# Antibody Side Chains Against a DUF7344 Protein

The target, a DUF7344 domain-containing protein from Natrialbaceae: MRRCPIVDRDGVERCTCMVSDVFRLLANDRRRAVVAALEDAENDWRSVDELCKQVGTRTNTSPESAAVELHHIHLPQLEDCGVIEYDAASESVRYYHCELVSKVLTAVETSTTDCRLG

The starting antibody Fv: VH: QVQLVQSGAEVKKPGSSVKVSCKASGGTFSNLIIHWVRQAPGQGLEWIGRINLSLGTTNYNQKFKGRATITADKSTSTAYMELSSLRSEDTAVYYCARYGNPFEGGQDYWGQGTLVTVSS VL: QIQLTQSPSSLSASVGDRVTITCSASSSVSYIYWYQQKPGKAPKAWIYYTSNLQSGVPSRFSGSGSGTDYTLTISSLQPEDFATYYCQQATYDDFTFGGGTKVEIK

Predicted structure:
Amino acid sequence: MRRCPIVDRDGVERCTCMVSDVFRLLANDRRRAVVAALEDAENDWRSVDELCKQVGTRTNTSPESAAVELHHIHLPQLEDCGVIEYDAASESVRYYHCELVSKVLTAVETSTTDCRLG
Amino acid sequence: QVQLVQSGAEVKKPGSSVKVSCKASGGTFSNLIIHWVRQAPGQGLEWIGRINLSLGTTNYNQKFKGRATITADKSTSTAYMELSSLRSEDTAVYYCARYGNPFEGGQDYWGQGTLVTVSS
Amino acid sequence: QIQLTQSPSSLSASVGDRVTITCSASSSVSYIYWYQQKPGKAPKAWIYYTSNLQSGVPSRFSGSGSGTDYTLTISSLQPEDFATYYCQQATYDDFTFGGGTKVEIK
């Protein structure tokens, strides 16, 4: 089975997530916005407050609605794949870079456009 | 530096309510999550709930749902915990706390504690 | 709600002893936090994500475990380590402490 290498907290590449899980993870528009916000961070971590703000901007949703979905749906799935660690007490997220994730996001951004409804 | 200053000790009768305040200072509010934890004399720690001061969202320990209400006043950077229908077993030191962000080596900040005594 | 059972509830030990404290969860959790509390003081964060020491925590402390069974170990007990230790599990909406383990001077 093919796996996506992730650089762990010690700087060591690990083969921790499966390719099919990465695609399943990235099939959701709002989850892609979360990952894009984490990719843009200057350091390896970001608060949920900052994520909600950026997801809201990227998806045109309220920060409060984004927070509920983030906590109950997106963060658990990202953590299961090994892409993040989540500290519930401080609501802080540490991001672990995966090259496949980055390239899929870039491909989506460079190969698609927003679609107007109506 | 975040500092948490709590309101003073209270003596209450069974069946009444208490509202404890926790004023946060020295930090930004966009990232401030305030937890409430209590400790009865000689007993362990018990989580009551939390509030995100920026978003106003709350979560409660199921044990305290219906009795605990956690609120905030953003203009004064103050969180509140109100506990209703008090019983003698609610006698405890009530703490507010901000847990540190472990990803940047952050430290916890705890209020000094508020003793609430429930007696007839 | 996930219940955490700490064992032992108390222990007596001498300086230099190896001490092991256990924390058992009623159902599987992803990680455990540990706190140290001294009498009359608020608790202090000690270990996060099962095995990572908080800043300033001596290397004689270690944490391990997975699933339902977690441990805190002190390899060589020092005078400043006599305290009560609590485990905690945390999710977004469910934070549970263990009952505590008091480490006393023999």
């Amino acid at each position: 089975m093919r796996r996506c290498p992730i650089v762990d907290r010690d700087g060591v590449e690990r083969c921790t997530c499966m390719v099919s899980d990465v695609f399943r993870l990235l099939a959701n528009d709002r989850r892609r916005a979360v990952v894009a916000a984490l990719e843009d961070a200057e350091n390896d971590w970001r608060s949920v407050d900052e994520l909600c703000k950026q997801v809201g901007t990227r998806t045109n949703t309220s920060p409060e609605s984004a927070a509920v979905e983030l906590h109950h749906i997106h963060l658990p799935q990202l953590e299961d794949c090994g892409v993040i660690e989540y500290d519930a007490a401080s609501e802080s997220v540490r991001y672990y870079h995966c090259e496949l994730v980055s390239k899929v996001l870039t491909a989506v951004e460079t190969s698609t456009t927003d679609c107007r409804l109506g | 530096q975040v500092q948490l200053v709590q309101s003073g000790a209270e003596v209450k009768k069974p069946g009444s309510s208490v509202k404890v305040s926790c004023k946060a200072s020295g930090g930004t509010f966009s990232n401030l999550i305030i937890h409430w934890v209590r400790q009865a004399p000689g007993q362990g720690l018990e989580w009551i709930g939390r509030i995100n001061l920026s978003l106003g969202t709350t979560n409660y320990n199921q044990k305290f749902k219906g009795r605990a209400t956690i609120t905030a006043d953003k203009s004064t950077s103050t969180a509140y915990m109100e506990l209703s229908s008090l019983r003698s077993e609610d006698t405890a030191v009530y703490y507010c706390a901000r847990y540190g962000n472990p990803f940047e080596g952050g430290q916890d900040y705890w209020g000094q504690g508020t003793l609430v005594t429930v007696s007839s | 709600q996930i219940q955490l059972t700490q064992s032992p509830s108390s222990l007596s030990a001498s300086v230099g002893d190896r001490v092991t404290i256990t924390c058992s969860a009623s159902s599987s959790v992803s990680y455990i936090y540990w706190y140290q509390q001294k009498p009359g003081k608020a608790p202090k964060a000690w270990i996060y994500y099962t095995s990572n020491l908080q800043s300033g925590v001596p290397s004689r402390f270690s944490g391990s475990g997975s699933g339902t069974d977690y441990t805190l170990t002190i390899s060589s007990l020092q005078p400043e380590d006599f305290a009560t230790y609590y485990c905690q599990q945390a999710t977004y909406d469910d934070f549970t402490f263990g009952g505590g383990t008091k480490v006393e001077i023999k």

The site centers on the target's A88–S90 loop and the strands carrying W45, E85, D87, E91 and S92. Nearby helices supply D49, H71 and E79. Numbering is sequential along each chain, rather than by an antibody scheme.

Every structure and binding effect here is computed, not measured. Each variant is built from, and compared with, the best design so far, called the baseline.

## The central loop and its flanks

Q: What do heavy-chain L55F and light-chain F95S do together?

A: They are predicted to be strongly deleterious and are dropped. In the baseline, heavy-chain L55 grazes target D49, P63, E64 and A67, while light-chain F95 rests against target A88 and A89. The variant cannot be placed reliably, so crowding by phenylalanine or lost nonpolar cover from serine are only possibilities.

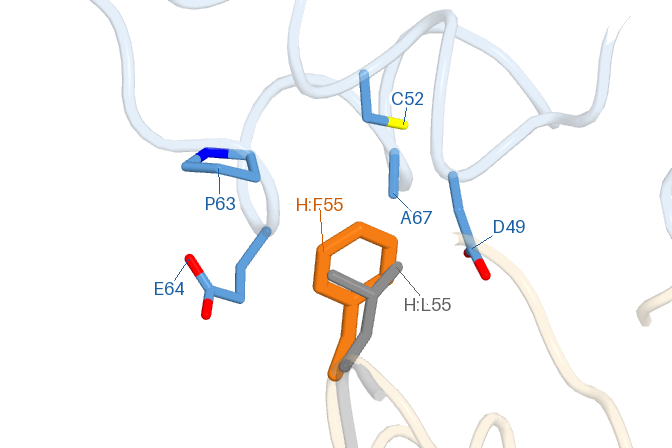
Heavy-chain L55F is laid onto the baseline pose near target D49, P63 and A67, with the old side chain gray, the new one orange and target residues blue. Dashes in these pictures mark polar contacts in a single prediction; the text follows the consensus of the predictions, so the two can differ.

Q: How do light-chain Y49M and Y92L fare?

A: The pair is predicted to be strongly deleterious, so the baseline stands. Light-chain Y49 lies against target E85 and hydrogen-bonds to E79 and the Y86 backbone; light-chain Y92 meets target H71 and H72. Both replacements lack the ring and hydroxyl, but without a dependable pose the cause stays uncertain.

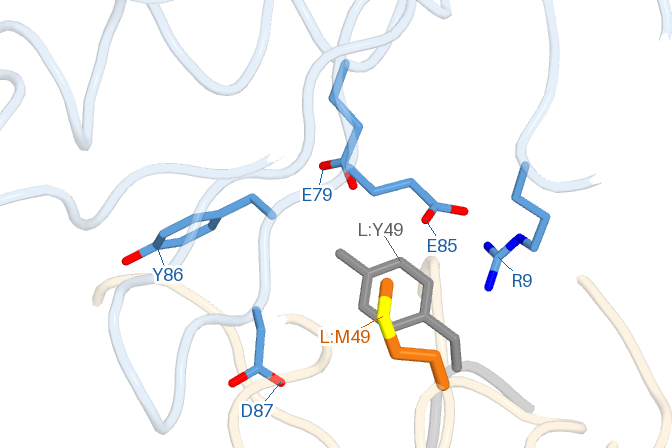
Light-chain Y49M is overlaid on the baseline pose beside target E79, E85 and Y86.

Q: What follows from heavy-chain L32P with light-chain F95L?

A: This variant is predicted to be beneficial and becomes the baseline. Heavy-chain P32 reaches target D49, where leucine had no consistent partner. Light-chain L95 only brushes target A89, giving up phenylalanine's closer fit. Heavy-chain N31 and Y99 also gain contact with target S90. Proline may shape its loop favorably, though neither mutation is tested alone.

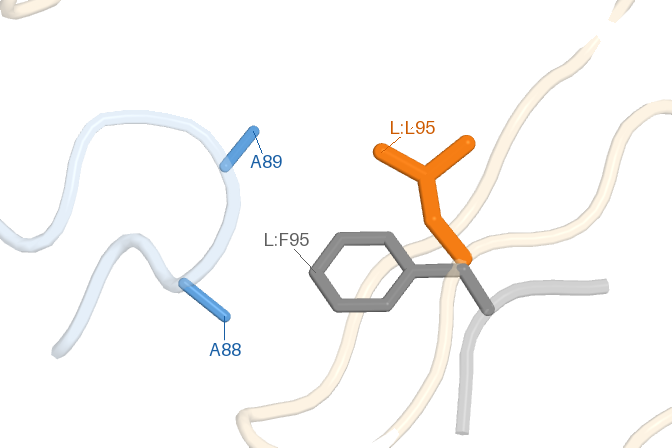
Light-chain F95L is shown with target A88 and A89.

Q: What is the effect of heavy-chain S30Y plus light-chain Y31T?

A: It is predicted to be strongly deleterious, and neither is kept. Serine only skims target W45 and S47, whereas heavy-chain Y30 presses against both and hydrogen-bonds to target S92 and the R46 backbone. Light-chain T31 loses tyrosine's faint contact with target Y86–A88, and heavy-chain N31 and N101 lose packing on target S90 and S92, respectively. These contacts do not readily explain so large a drop.

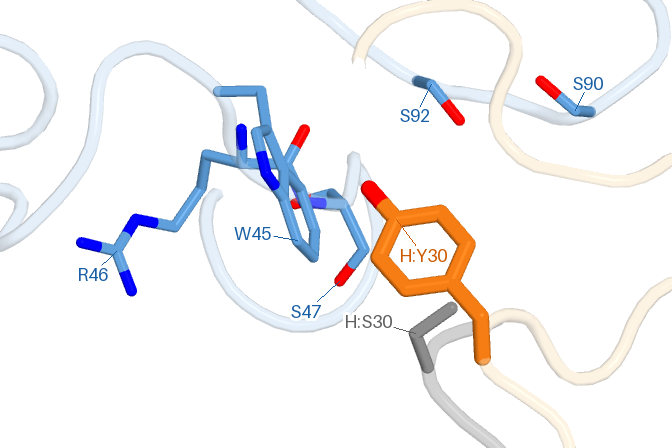
Heavy-chain S30Y appears with target W45, R46, S47 and S92.

Q: How does light-chain Y33W perform alongside light-chain Y92L?

A: The combination is predicted to be strongly deleterious and is set aside. Baseline light-chain Y33 hydrogen-bonds to target D87, and light-chain Y92 leans on target H71. No trustworthy pose emerges. Both variants containing Y92L behave this way, which casts suspicion on it without isolating it.

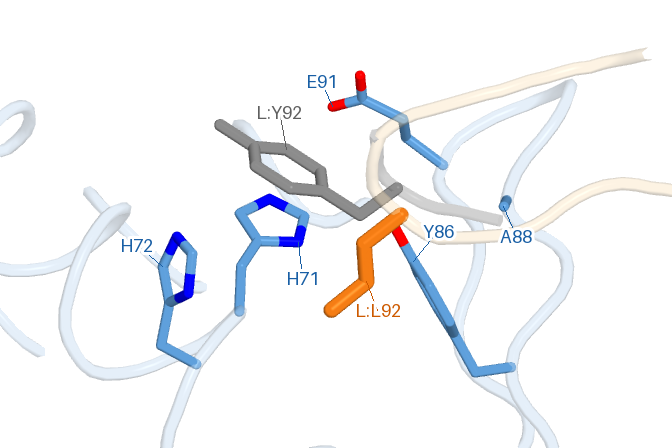
Light-chain Y92L is laid onto the baseline pose near target H71, H72 and Y86.

## The strands and their acidic side chains

Q: What happens with heavy-chain I33V and N101S?

A: Together they are predicted to be beneficial, and both carry forward. Valine keeps isoleucine's contact with target E91. Serine, like asparagine, touches target W45, but replaces packing against target S92 with a hydrogen bond. Heavy-chain S54 and L55 gain packing against target D49 and C52, respectively, suggesting that smaller side chains allow closer seating.

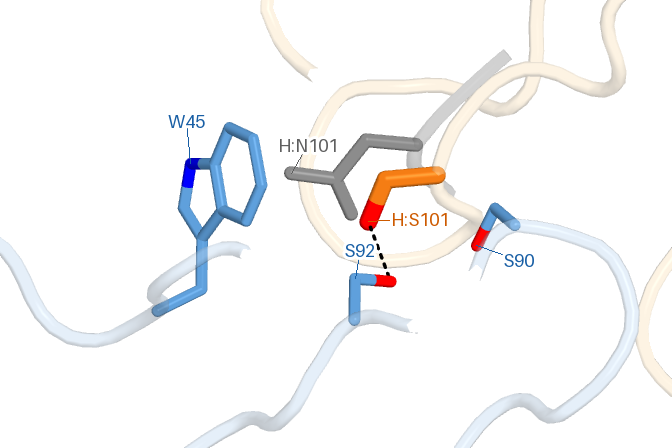
Heavy-chain N101S is drawn with target W45, S90 and S92.

Q: What does light-chain Y31R do?

A: It is predicted to be beneficial and joins the baseline. Tyrosine hydrogen-bonds to target D87 and the A88 backbone. Arginine instead forms salt bridges with target E85 and D87 and a hydrogen bond to the Y86 backbone. Its long, positive side chain appears well suited to these paired acids. Light-chain Y92 also trades target H72 for L75, P76 and E79, while heavy-chain S54 loses a bond to target K53.

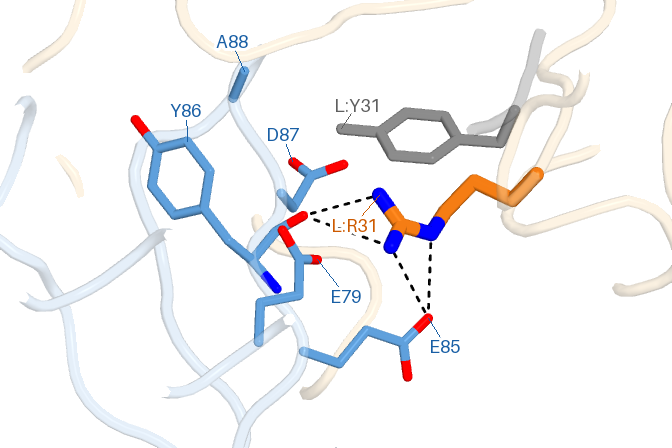
Light-chain Y31R is shown beside target E85, Y86 and D87.

Q: How do heavy-chain N31L and light-chain R31V compare with the baseline?

A: They are predicted to be deleterious and are discarded. Heavy-chain L31 exchanges asparagine's contact with target S90 for W45, S47 and S92. Light-chain V31 makes no lasting contact, forfeiting both salt bridges. That loss plausibly outweighs the new packing, although the two effects are not separated.

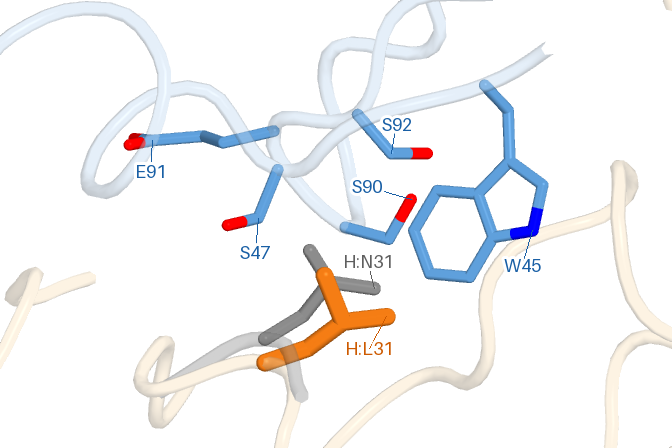
Heavy-chain N31L appears among target W45, S47, S90 and S92.

## Between the H71 helix and the strands

Q: What comes of heavy-chain N59Q?

A: This mutation is predicted to be neutral and is not adopted. Asparagine hardly reaches target H71 and E91; glutamine, one carbon longer, touches and hydrogen-bonds to H71. The bond may merely repay the cost of displacing water and ordering a flexible side chain.

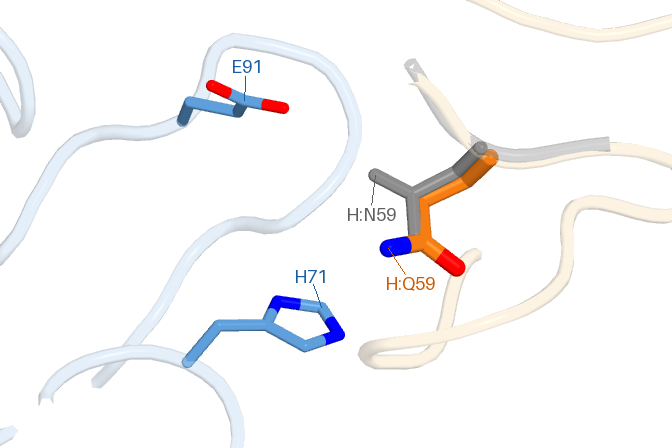
Heavy-chain N59Q is drawn with target H71 and E91.

Q: What about heavy-chain F103V with light-chain Y33R?

A: The variant is predicted to be deleterious, leaving the baseline unchanged. Heavy-chain F103 spreads across target W45, E85, D87, S92, V93 and R94, while valine retains only W45. Heavy-chain S101 also loses its bond to target S92. Light-chain R33 replaces a hydrogen bond to target D87 with a salt bridge, which may be too little to offset the missing ring.

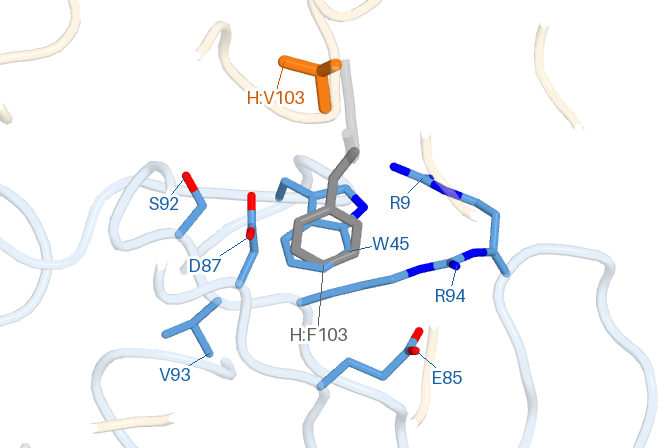
Heavy-chain F103V is shown with target W45, E85, D87 and R94.

Q: How do heavy-chain N31S and light-chain Y49K turn out?

A: Their joint effect is predicted to be neutral, and neither carries forward. Serine keeps asparagine's contact with target S90 and adds a bond to its backbone. Lysine swaps tyrosine's hydrogen bond and packing at target E85 for a salt bridge, but approaches the positive target R94. Light-chain R31 also loses its bridge to target D87, so gains and losses may cancel.

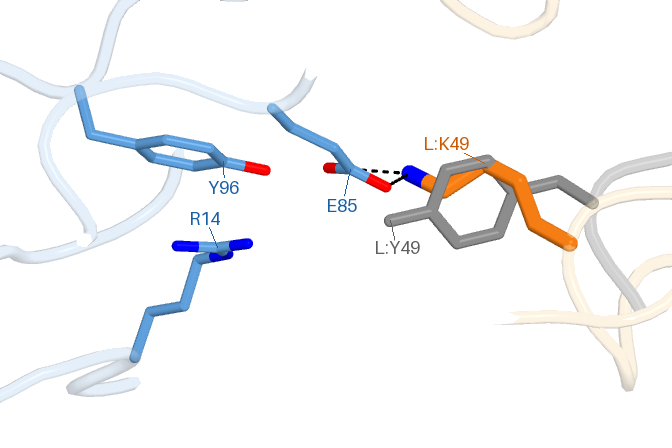
Light-chain Y49K appears with target R14, E85 and Y96.

Q: What results from heavy-chain N31R and light-chain Y92F?

A: The pair is predicted to be deleterious and is dropped. Heavy-chain R31 contacts target W45 instead of S90. Light-chain F92 preserves the ring's packing but lacks tyrosine's hydrogen bonds to target E79 and the L75 backbone. The hydroxyl probably matters, though arginine may share responsibility.

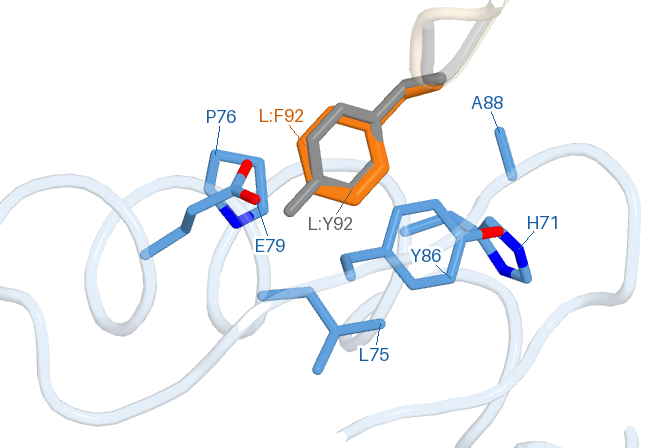
Light-chain Y92F is drawn beside target H71, L75, P76 and E79.

## Around target E91, D87 and D49

Q: What does heavy-chain V33I do on its own?

A: Restoring isoleucine is predicted to be deleterious, so valine stays. Both touch target E91, but with isoleucine, heavy-chain R50 loses its packing there and light-chain R31 loses its bridge to target D87. The extra carbon may disturb the seating, which suggests valine contributed to the earlier paired gain.

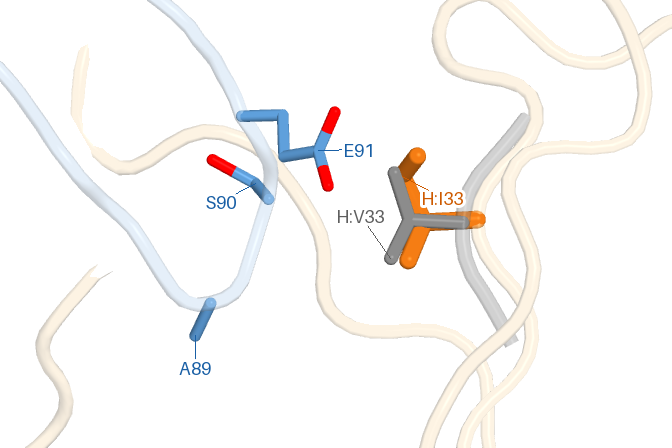
Heavy-chain V33I is shown with target A89, S90 and E91.

Q: How does heavy-chain P102N fare?

A: It is predicted to be neutral, and proline remains. Both residues lie against target D87, and asparagine adds a hydrogen bond through its backbone, which has the NH proline lacks. Light-chain R31 and Y33 lose their salt bridge and hydrogen bond to that acid, perhaps offsetting this and other gains.

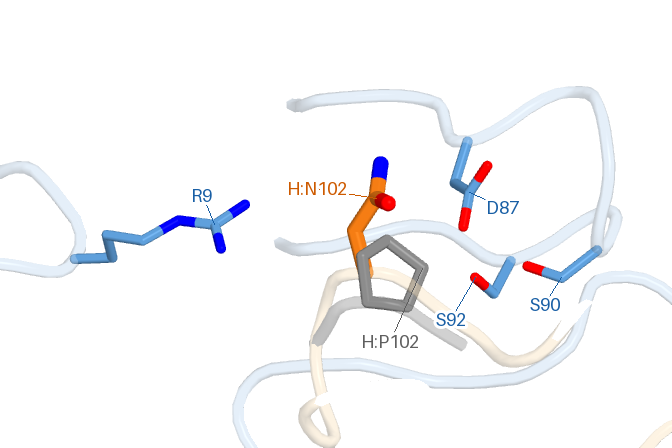
Heavy-chain P102N appears near target D87, S90 and S92.

Q: What is the effect of heavy-chain S54R?

A: The mutation is predicted to be deleterious and is not kept. Serine touches and hydrogen-bonds to target D49, whereas arginine finds no stable partner despite its complementary charge. Light-chain R31 also loses contacts with target E85 and D87. Arginine may simply be too long here.

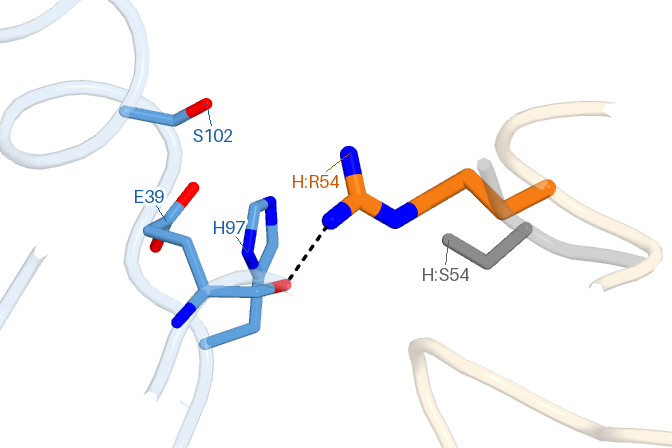
Heavy-chain S54R is shown with the baseline laid onto the variant's pose, alongside target E39, H97 and S102.

## The whole interface

The best design carries heavy-chain L32P, I33V and N101S with light-chain Y31R and F95L. Relative to the start, this set is predicted to be strongly beneficial.

Its sequence: VH: QVQLVQSGAEVKKPGSSVKVSCKASGGTFSNPVIHWVRQAPGQGLEWIGRINLSLGTTNYNQKFKGRATITADKSTSTAYMELSSLRSEDTAVYYCARYGSPFEGGQDYWGQGTLVTVSS VL: QIQLTQSPSSLSASVGDRVTITCSASSSVSRIYWYQQKPGKAPKAWIYYTSNLQSGVPSRFSGSGSGTDYTLTISSLQPEDFATYYCQQATYDDLTFGGGTKVEIK

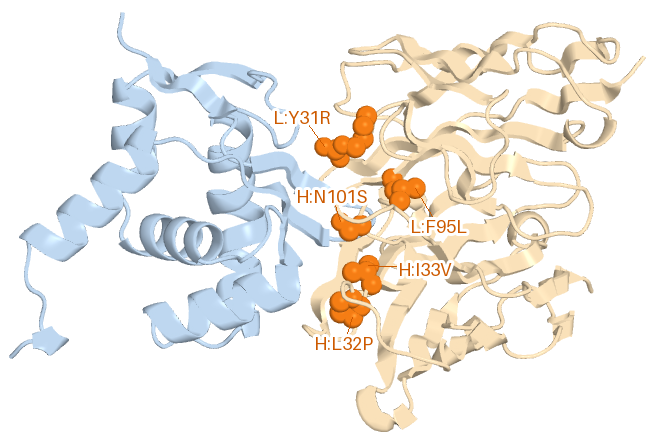
The final complex shows the target in pale blue, the binder in pale orange and side chains that differ from the start as orange spheres.

The predictions favor positive charge positioned to meet the acidic strands: light-chain R31 at target E85 and D87, and heavy-chain R50, never varied, at target E91. They also favor compact heavy-chain V33 beside target E91 and small, polar heavy-chain S54 at target D49.

Paired mutations give less direct support to a broad ring at heavy-chain 103, a ring with a hydroxyl at light-chain 92, tyrosine at light-chain 33, and proline and serine at heavy-chain 32 and 101. Heavy-chain 59 and 102 tolerate the replacements tried.

The predictions disfavor enlarging heavy-chain 33 or 54, and variants that remove the light-chain R31 charge or those aromatic rings. An added hydrogen bond or salt bridge is no assurance of better predicted binding when neighboring contacts are lost.